# Sequence edits in a minibinder against a Bacillales GntR-type protein

The target is an HTH gntR-type domain-containing protein from Bacillales.

Target sequence: MKLNNSSSLPLYYQLKQNIKEAIDSNEYKPGKKIPNETELCEHYGVSRITVRRALQDLVDEGLLERKQGKGTFVSATKITRELITVDGFTDYIKRIGKNPSTRIILSKEVPASKEEAEKLKVQEGAPLLRLVRVMGIEEQPLVIDVAHYSLERFPDLPSYVYKYKSTYDVLKNIYGVVNGSSEKILTVSFATMEEANYLECESGEPLFNIDKVLWDNNGVPIHISNYKIPTARAAFSITT

Starting minibinder: MDKVRIKDDISDPDNPTAKVYLNGELVVELRGKDIAKLSEDPSKKYKGIIIYYDEEEGKIIIEAE

In silico complex, binder last:
Amino acid sequence: MKLNNSSSLPLYYQLKQNIKEAIDSNEYKPGKKIPNETELCEHYGVSRITVRRALQDLVDEGLLERKQGKGTFVSATKITRELITVDGFTDYIKRIGKNPSTRIILSKEVPASKEEAEKLKVQEGAPLLRLVRVMGIEEQPLVIDVAHYSLERFPDLPSYVYKYKSTYDVLKNIYGVVNGSSEKILTVSFATMEEANYLECESGEPLFNIDKVLWDNNGVPIHISNYKIPTARAAFSITT
Amino acid sequence: MDKVRIKDDISDPDNPTAKVYLNGELVVELRGKDIAKLSEDPSKKYKGIIIYYDEEEGKIIIEAE
């Protein structure tokens, strides 16, 4: 906790090691904010220059991440997500032994655009659920998910997304949906200020951008979605 | 901008398939447990996207450089 002025090691190095130990012990949890520079100065009894040097070294080593306007955060563990899956994000995160989080930003009925109608095999103007969520692990945001579902096929889905944590379970267990095939287009985009705020990352940070169409086992569209995921926080795998 | 397209079909649980395209070129094809196609250098860097076979995990990986 307190540093040792009689040590042969510089104070900035001692502070760096104390912060590393706090990270390793989960006192400072992955993806969570650490105390700001002023608080660290007060807690350890050191100069702002000492704090800045220790923090910069830890940022350079990839243990900390600065988020402009939000503070300094413990870097999250990069996960590898299987792209060919039979379960949803919530079930996947639970299966790897982590605690999933989901925040609904928007749940709204919208008329299908021409492009949405073609992809979903509905008429232009047909009622869709537009569902915007920020999903994450252990309170670290990971994904902005923008999804569209036909309300003709899934009329009660708007109420179910507030009752149940897994939309995948709703589709499977309430609507009898069995996944068949998908098409995904993966590109890189760069975080807007709004996206960076939701994801707790830097504006302009590279994001995986994934556009997905999902069909059931009879070739009928289930939903279309867009995912945005910081490239520093995820990789993807493909197995059969 | 470069694009990775992934098409998969798990309708037949005994014979799942997946195809990965880089800008329209098929570079990976999986049929069941088998790698039916793997381009000579699927790890080719493509504007910050890397695709490669991870021998330790036995998986095709897609990540940013």
């Amino acid at each position: 906790m307190k540093l040792n002025n009689s040590s042969s090691l510089p104070l900035y190095y001692q502070l760096k090691q104390n912060i590393k130990e706090a990270i390793d012990s989960n006192e400072y949890k992955p993806g969570k904010k650490i105390p700001n520079e002023t608080e660290l100065c007060e807690h350890y009894g050191v100069s702002r220059i000492t704090v800045r040097r220790a923090l910069q070294d830890l940022v350079d080593e990839g243990l900390l991440e600065r988020k402009q306007g939000k503070g300094t955060f413990v870097s999250a563990t990069k996960i590898t997500r299987e792209l060919i899956t039979v379960d949803g994000f919530t079930d996947y995160i639970k299966r790897i032994g982590k605690n999933p989080s989901t925040r609904i930003i928007l749940s709204k009925e919208v008329p299908a655009s021409k492009e949405e109608a073609e992809k979903l095999k509905v008429q232009e103007g047909a009622p869709l659920l537009r569902l915007v969520r920020v999903m994450g692990i252990e309170e670290q945001p990971l994904v902005i998910d923008v999804a569209h579902y036909s309300l003709e096929r899934f009329p009660d889905l708007p109420s179910y997304v507030y009752k149940y944590k897994s939309t995948y379970d709703v589709l499977k267990n309430i609507y009898g949906v069995v996944n068949g095939s998908s098409e995904k287009i993966l590109t890189v985009s760069f975080a807007t200020m709004e996206e960076a705020n939701y994801l707790e990352c830097e504006s302009g940070e590279p994001l995986f951008n994934i556009d997905k169409v999902l069909w059931d086992n009879n070739g009928v569209p289930i939903h279309i979605s867009n995912y945005k995921i910081p490239t520093a926080r995820a990789a993807f795998s493909i197995t059969t | 901008m470069d694009k990775v397209r992934i098409k998969d079909d798990i309708s037949d649980p005994d014979n799942p398939t997946a195809k990965v395209y880089l800008n329209g070129e098929l570079v990976v094809e999986l049929r069941g447990k088998d790698i039916a196609k793997l381009s000579e250098d699927p790890s080719k860097k493509y504007k910050g996207i890397i695709i490669y076979y991870d021998e330790e995990e036995g998986k095709i990986i897609i990540e940013a450089e």

All structures here are computed, and the effect of each edit is inferred from a model's assessment of the interface rather than measured.

## The first and sixth strands

The first mutant combines V4A and I6V in the binder's first strand. V4 forms a backbone hydrogen bond with target L186, while I6 pairs with the backbone of target K184 and rests against target L83, K184 and I238. Predicted binding is reduced, and the starting design remains the parent sequence. Both backbone bonds survive, but the side chain of V6 reaches only target L83. Lost nonpolar packing is a plausible cause, although the two truncations are not tested separately.

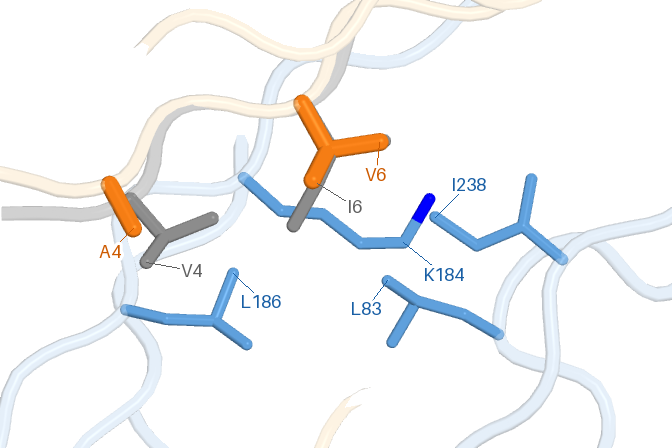
Edits I6V and V4A near target L83, K184, L186 and I238, with old side chains in gray, new ones in orange and target residues in blue. Only one of the repeated predictions is pictured each time, with dashes for its possible hydrogen bonds; the description keeps to bonds found in a majority of the models.

R5K and K7R in the first strand are next joined by E63Q and A64L in the sixth. R5 and K7 lie against target E183, with R5 forming a salt bridge; E63 forms a salt bridge with target K78, and A64 touches target F208 and T231. This mutant is a poorer predicted binder. K5 and R7 both pair with the charge of target E183, and L64 extends to target P206, but neutral Q63 gives up its salt bridge. That loss may contribute, as may the separation of binder I6 from target I238.

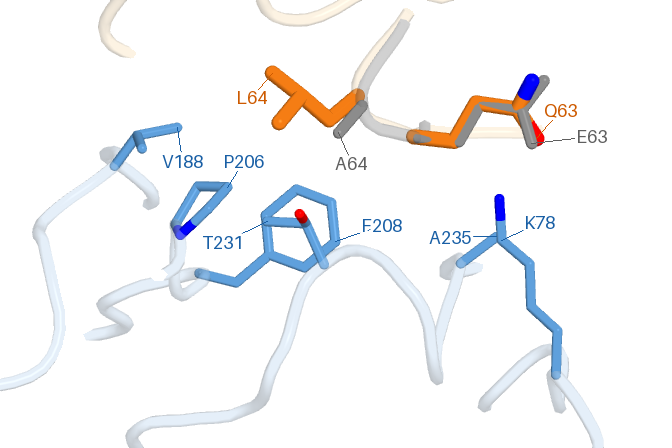
A64L and E63Q with target K78, P206, F208, T231 and A235.

Another mutant carries D2N, D8S, I10L and E63G. D2 only grazes the target, whereas D8 hydrogen-bonds to target S182 and forms a salt bridge with target K184. I10 lies on target N179 and G180, and E63 pairs with target K78. The result is a large predicted loss. The model cannot place the binder reliably, so no new contacts can be read. Glycine generally weakens a β-strand, making G63 one suspect among the four edits.

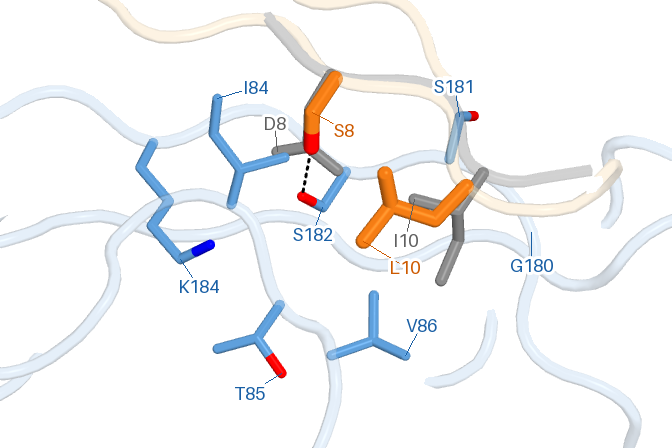
D8S and I10L beside target I84, V86, G180, S182 and K184.

## Around the target's C-terminal strand

L30F and I60R alter binder residues near the end of the target chain. L30, in the third strand, lies across target I238, T239 and T240, and I60, in the sixth, pairs with the backbone of target I238. The mutant ranks far worse and has no dependable binding geometry. A bulkier ring or a new charge could disturb packing beside these paired strands, but their effects cannot be separated.

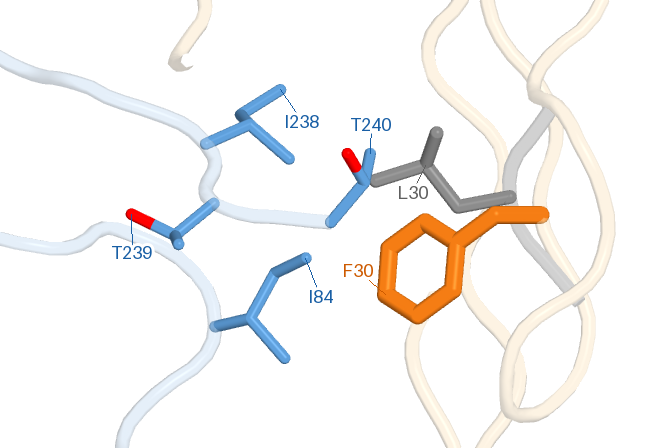
L30F with target I84, I238, T239 and T240.

## The first strand and adjoining loop

R5H is paired with I10L. In the parent sequence, R5 forms a salt bridge with target E183, and I10, in the following loop, contacts target N179 and G180. The pair is predicted to destabilize the complex. H5 replaces the salt bridge with a hydrogen bond, as suits a shorter, mostly neutral residue. L10 keeps its backbone bond to target G180 but turns toward target I84, T85 and V86. The added packing may fail to offset the lost charge pair and the contacts lost at target I238 and T240.

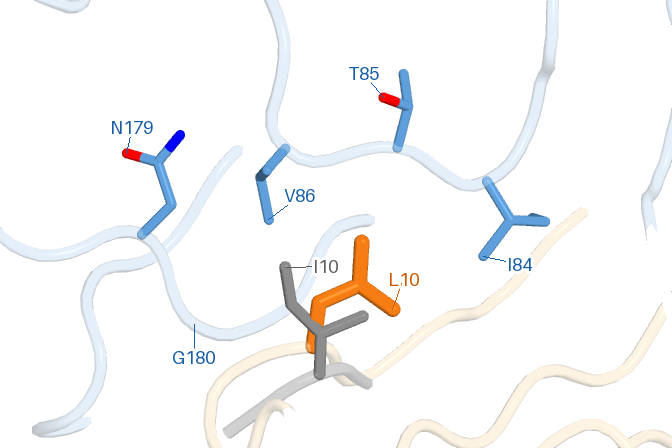
I10L among target I84, T85, V86, N179 and G180.

K3E, I6K, K7N and I62L are introduced together. K3 touches target I185 and T187, I6 nestles against target L83 and I238, K7 contacts target E183, and I62 pairs with the backbone of target F236. Predicted binding is greatly reduced. No reliable pose emerges, but I6K is a reasonable suspect because it puts a charge between nonpolar side chains and close to the positive target K184.

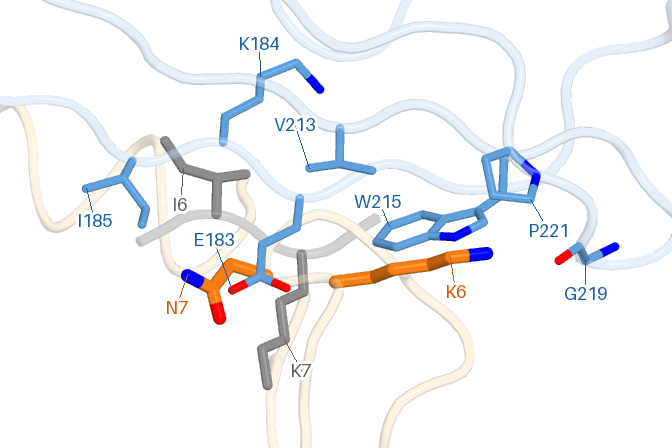
I6K and K7N, overlaid on the parent pose, near target E183, K184, I185 and W215.

The next mutant contains D8R, S11M, K59E and E63F. D8 and E63 form salt bridges with target K184 and K78, respectively; S11 bonds to the backbone of target G180, and K59 lies on target S237 and T239. It is a much poorer predicted binder. In a shifted pose, R8 bonds to the backbone of target I84 and G180, and M11 reaches target N217 to G219, while E59 and F63 have no consistent partner. These new contacts apparently cannot make up for the lost salt bridges and sixth-strand packing.

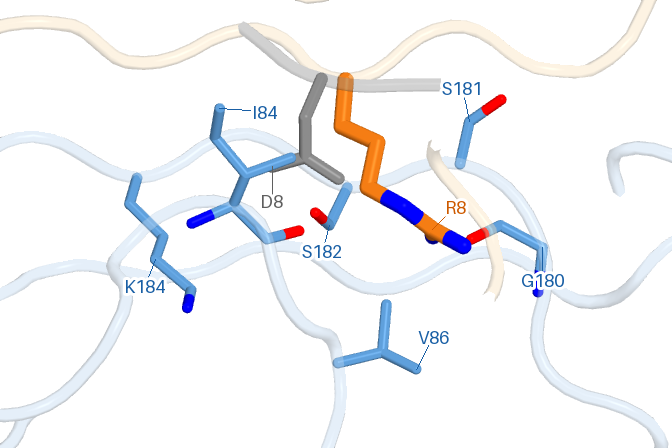
D8R with target I84, V86, G180, S182 and K184.

D8S returns alongside L30T, changing the aspartate that engages target I84, S182 and K184 and the leucine that covers target I238 to T240. Predicted binding is essentially unchanged, and the parent sequence is kept. S8 retains only its backbone bond to target S182, and T30 just brushes target I238. Either the original side chains contribute less than their contacts suggest, or new packing by binder I10 and S11 compensates. D8S alone is thus unlikely to explain the earlier large loss that included it.

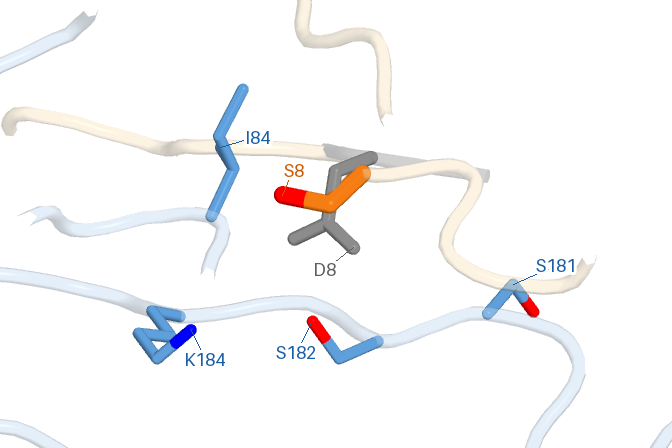
D8S beside target I84, S181, S182 and K184.

I6K is then combined with D9R. I6 sits against target L83, K184 and I238, and D9 against target S181. The mutant ranks much worse, again without a trustworthy pose. Both mutants containing I6K behave this way, which supports a need for nonpolar character at binder position 6, though neither isolates the edit.

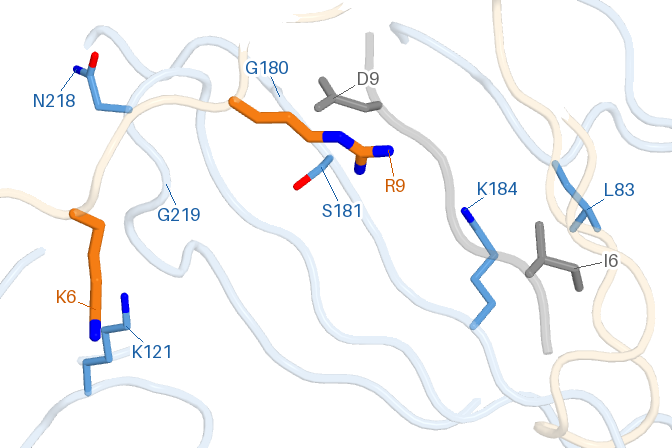
I6K and D9R, superimposed on the parent pose, with target L83, G180, S181 and K184.

## The loop and the strands at the other edge

D9S and I10H are accompanied by G32A and G58S. D9 touches target S181 and I10 touches target N179 and G180; the backbone of G32 bonds to target T240, while G58 skims target T239. Together they give a large predicted loss. S9, H10 and S58 acquire hydrogen bonds to target G180, T85 and T240, respectively, but A32 loses its contact. H10, like L10, faces target I84 to V86. The contacts do not explain the size of the loss, although replacing glycines can strain a backbone.

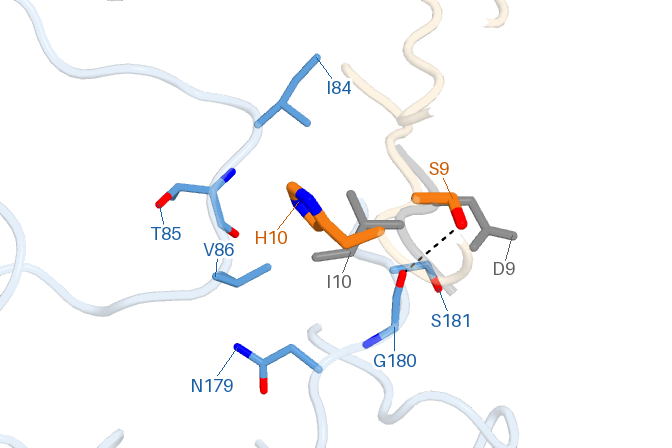
I10H and D9S near target I84, T85, V86, G180 and S181.

I10V is paired with G48L. I10 contacts target N179 and G180, whereas G48, in the binder's fifth strand, has no consistent target partner. Predicted binding is greatly improved, and this mutant becomes the parent sequence. V10 fits against target V86 and N179 and keeps its backbone bond to target G180, while L48 only lightly touches target S237 to T239.

The pose also shifts, bringing binder A18 onto target I84, binder I35 onto target I238 and T239, and binder Y53 into the patch around target F208. Leucine suits a strand better than glycine does, so L48 may act by favoring this arrangement rather than through its own contacts. Neither edit is tested alone.

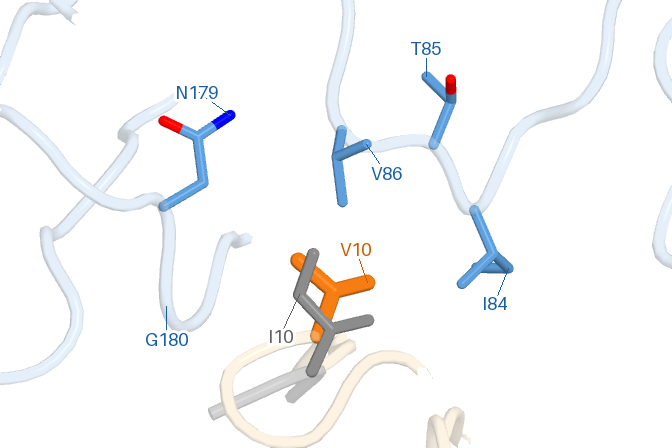
I10V with target I84, T85, V86, N179 and G180.

The reversions V10I and L48G are combined with A36L and Y53F. V10 contacts target V86 and N179, L48 grazes target S237 to T239, A36 has no regular partner, and Y53 lies against target V188, P206, F208 and T231. This mutant ranks far worse than the new parent. The pose moves again: I10 lacks the contact with target V86, and L36, G48 and F53 make no lasting contacts. Binder A18 and I35 also lose the packing they had gained, suggesting that the reversions undo the favorable arrangement.

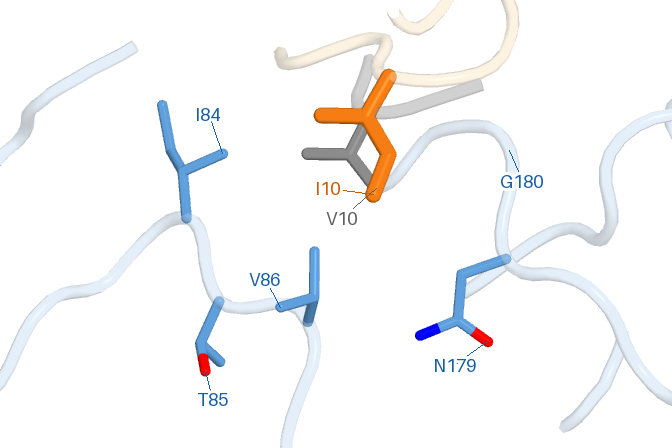
V10I beside target I84, T85, V86, N179 and G180.

## The interface rim and the patch around target F208

K3E, E25K, L30K and S39D all change charge. K3 lies on target I185 and T187, L30 now touches target I84 and I238, and E25 and S39 make no steady contact. The combination is predicted to stabilize the complex, and all four edits are carried forward. E3 keeps the contacts of K3, while K25 and D39 remain without partners. K30 rests on target I238 and hydrogen-bonds to the backbone of target T239, and binder I49 gains packing on target I238. Lysine's nonpolar stem and polar tip may suit this site, although its contribution is not isolated.

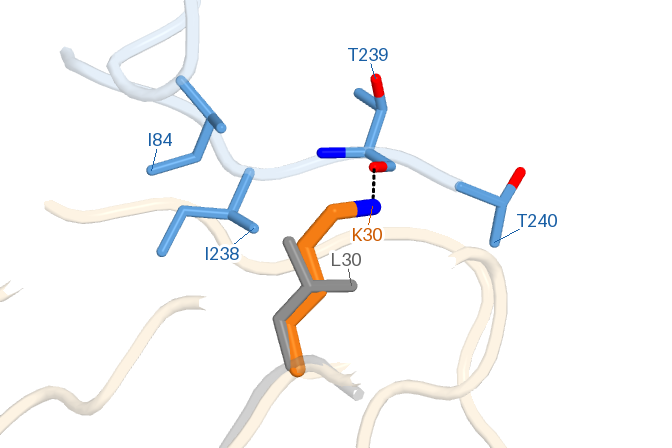
L30K with target I84, I238, T239 and T240.

Y53F is next tested with E57T. Y53 occupies the patch formed by target V188, P206, F208 and T231, and E57 is a loop residue with no consistent contact. The mutant ranks about the same and is not retained. F53 preserves the tyrosine's contacts, and T57 gains none. The hydroxyl therefore appears dispensable, and the earlier disengagement of F53 probably reflects the accompanying edits.

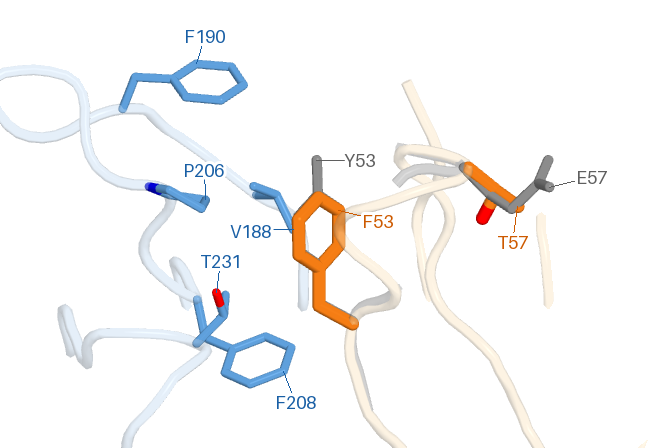
Y53F and E57T with target V188, F190, P206, F208 and T231.

D9N, A18F, I35S and Y53H are introduced together. D9 touches target S181, A18 touches target I84, I35 spans target I238 to T240, and Y53 sits in the patch around target F208. Predicted binding is sharply reduced, so the parent sequence stands. N9 keeps its contact and F18 additionally reaches target I238, but the pose shifts, leaving S35 and H53 just grazing target T240. Making these two packing residues smaller and more polar is a likely cause, and the bulk of F18 may add to the displacement.

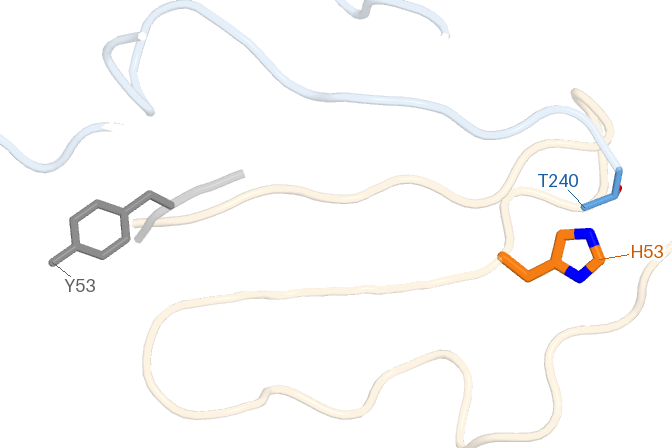
Y53H near target T240, with the parent binder overlaid on the mutant's pose.

## The assembled interface

The best design carries K3E, I10V, E25K, L30K, S39D and G48L. It is a far better predicted binder than the starting design, and its interface is modelled with confidence.

Final sequence: MDEVRIKDDVSDPDNPTAKVYLNGKLVVEKRGKDIAKLDEDPSKKYKLIIIYYDEEEGKIIIEAE

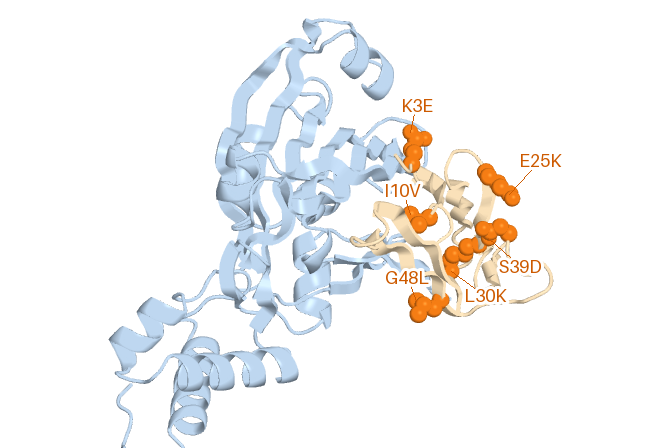
The whole final complex, with the target in pale blue, the binder in pale orange and side chains that differ from the start as orange spheres.

The predictions favor a binder that pairs its backbone with two target strands. Binder residues 4, 6, 8 and 10 run along target L186 to G180, and residues 47, 49 and 51 run along target T240 to F236, the edge initially held by the sixth strand.

Around this framework, they favor isoleucine at binder position 6 against target L83, valine at 10 together with leucine at 48, nonpolar packing from 35 and 49 on target I238, and tyrosine or phenylalanine at 53 against target F208. A positive residue at binder position 5 complements target E183, and lysine at 30 can reach the backbone of target T239. Binder D8 complements target K184, although serine is tolerated there in the starting pose.

The predictions argue against charge at binder position 6, a return to glycine at 48, and small polar replacements at 35 and 53, with the caveat that each was tested alongside other edits. Extra hydrogen bonds or bulk do not by themselves bring a predicted gain, and the best-ranked designs keep both strand pairings with nonpolar side chains packed beside them.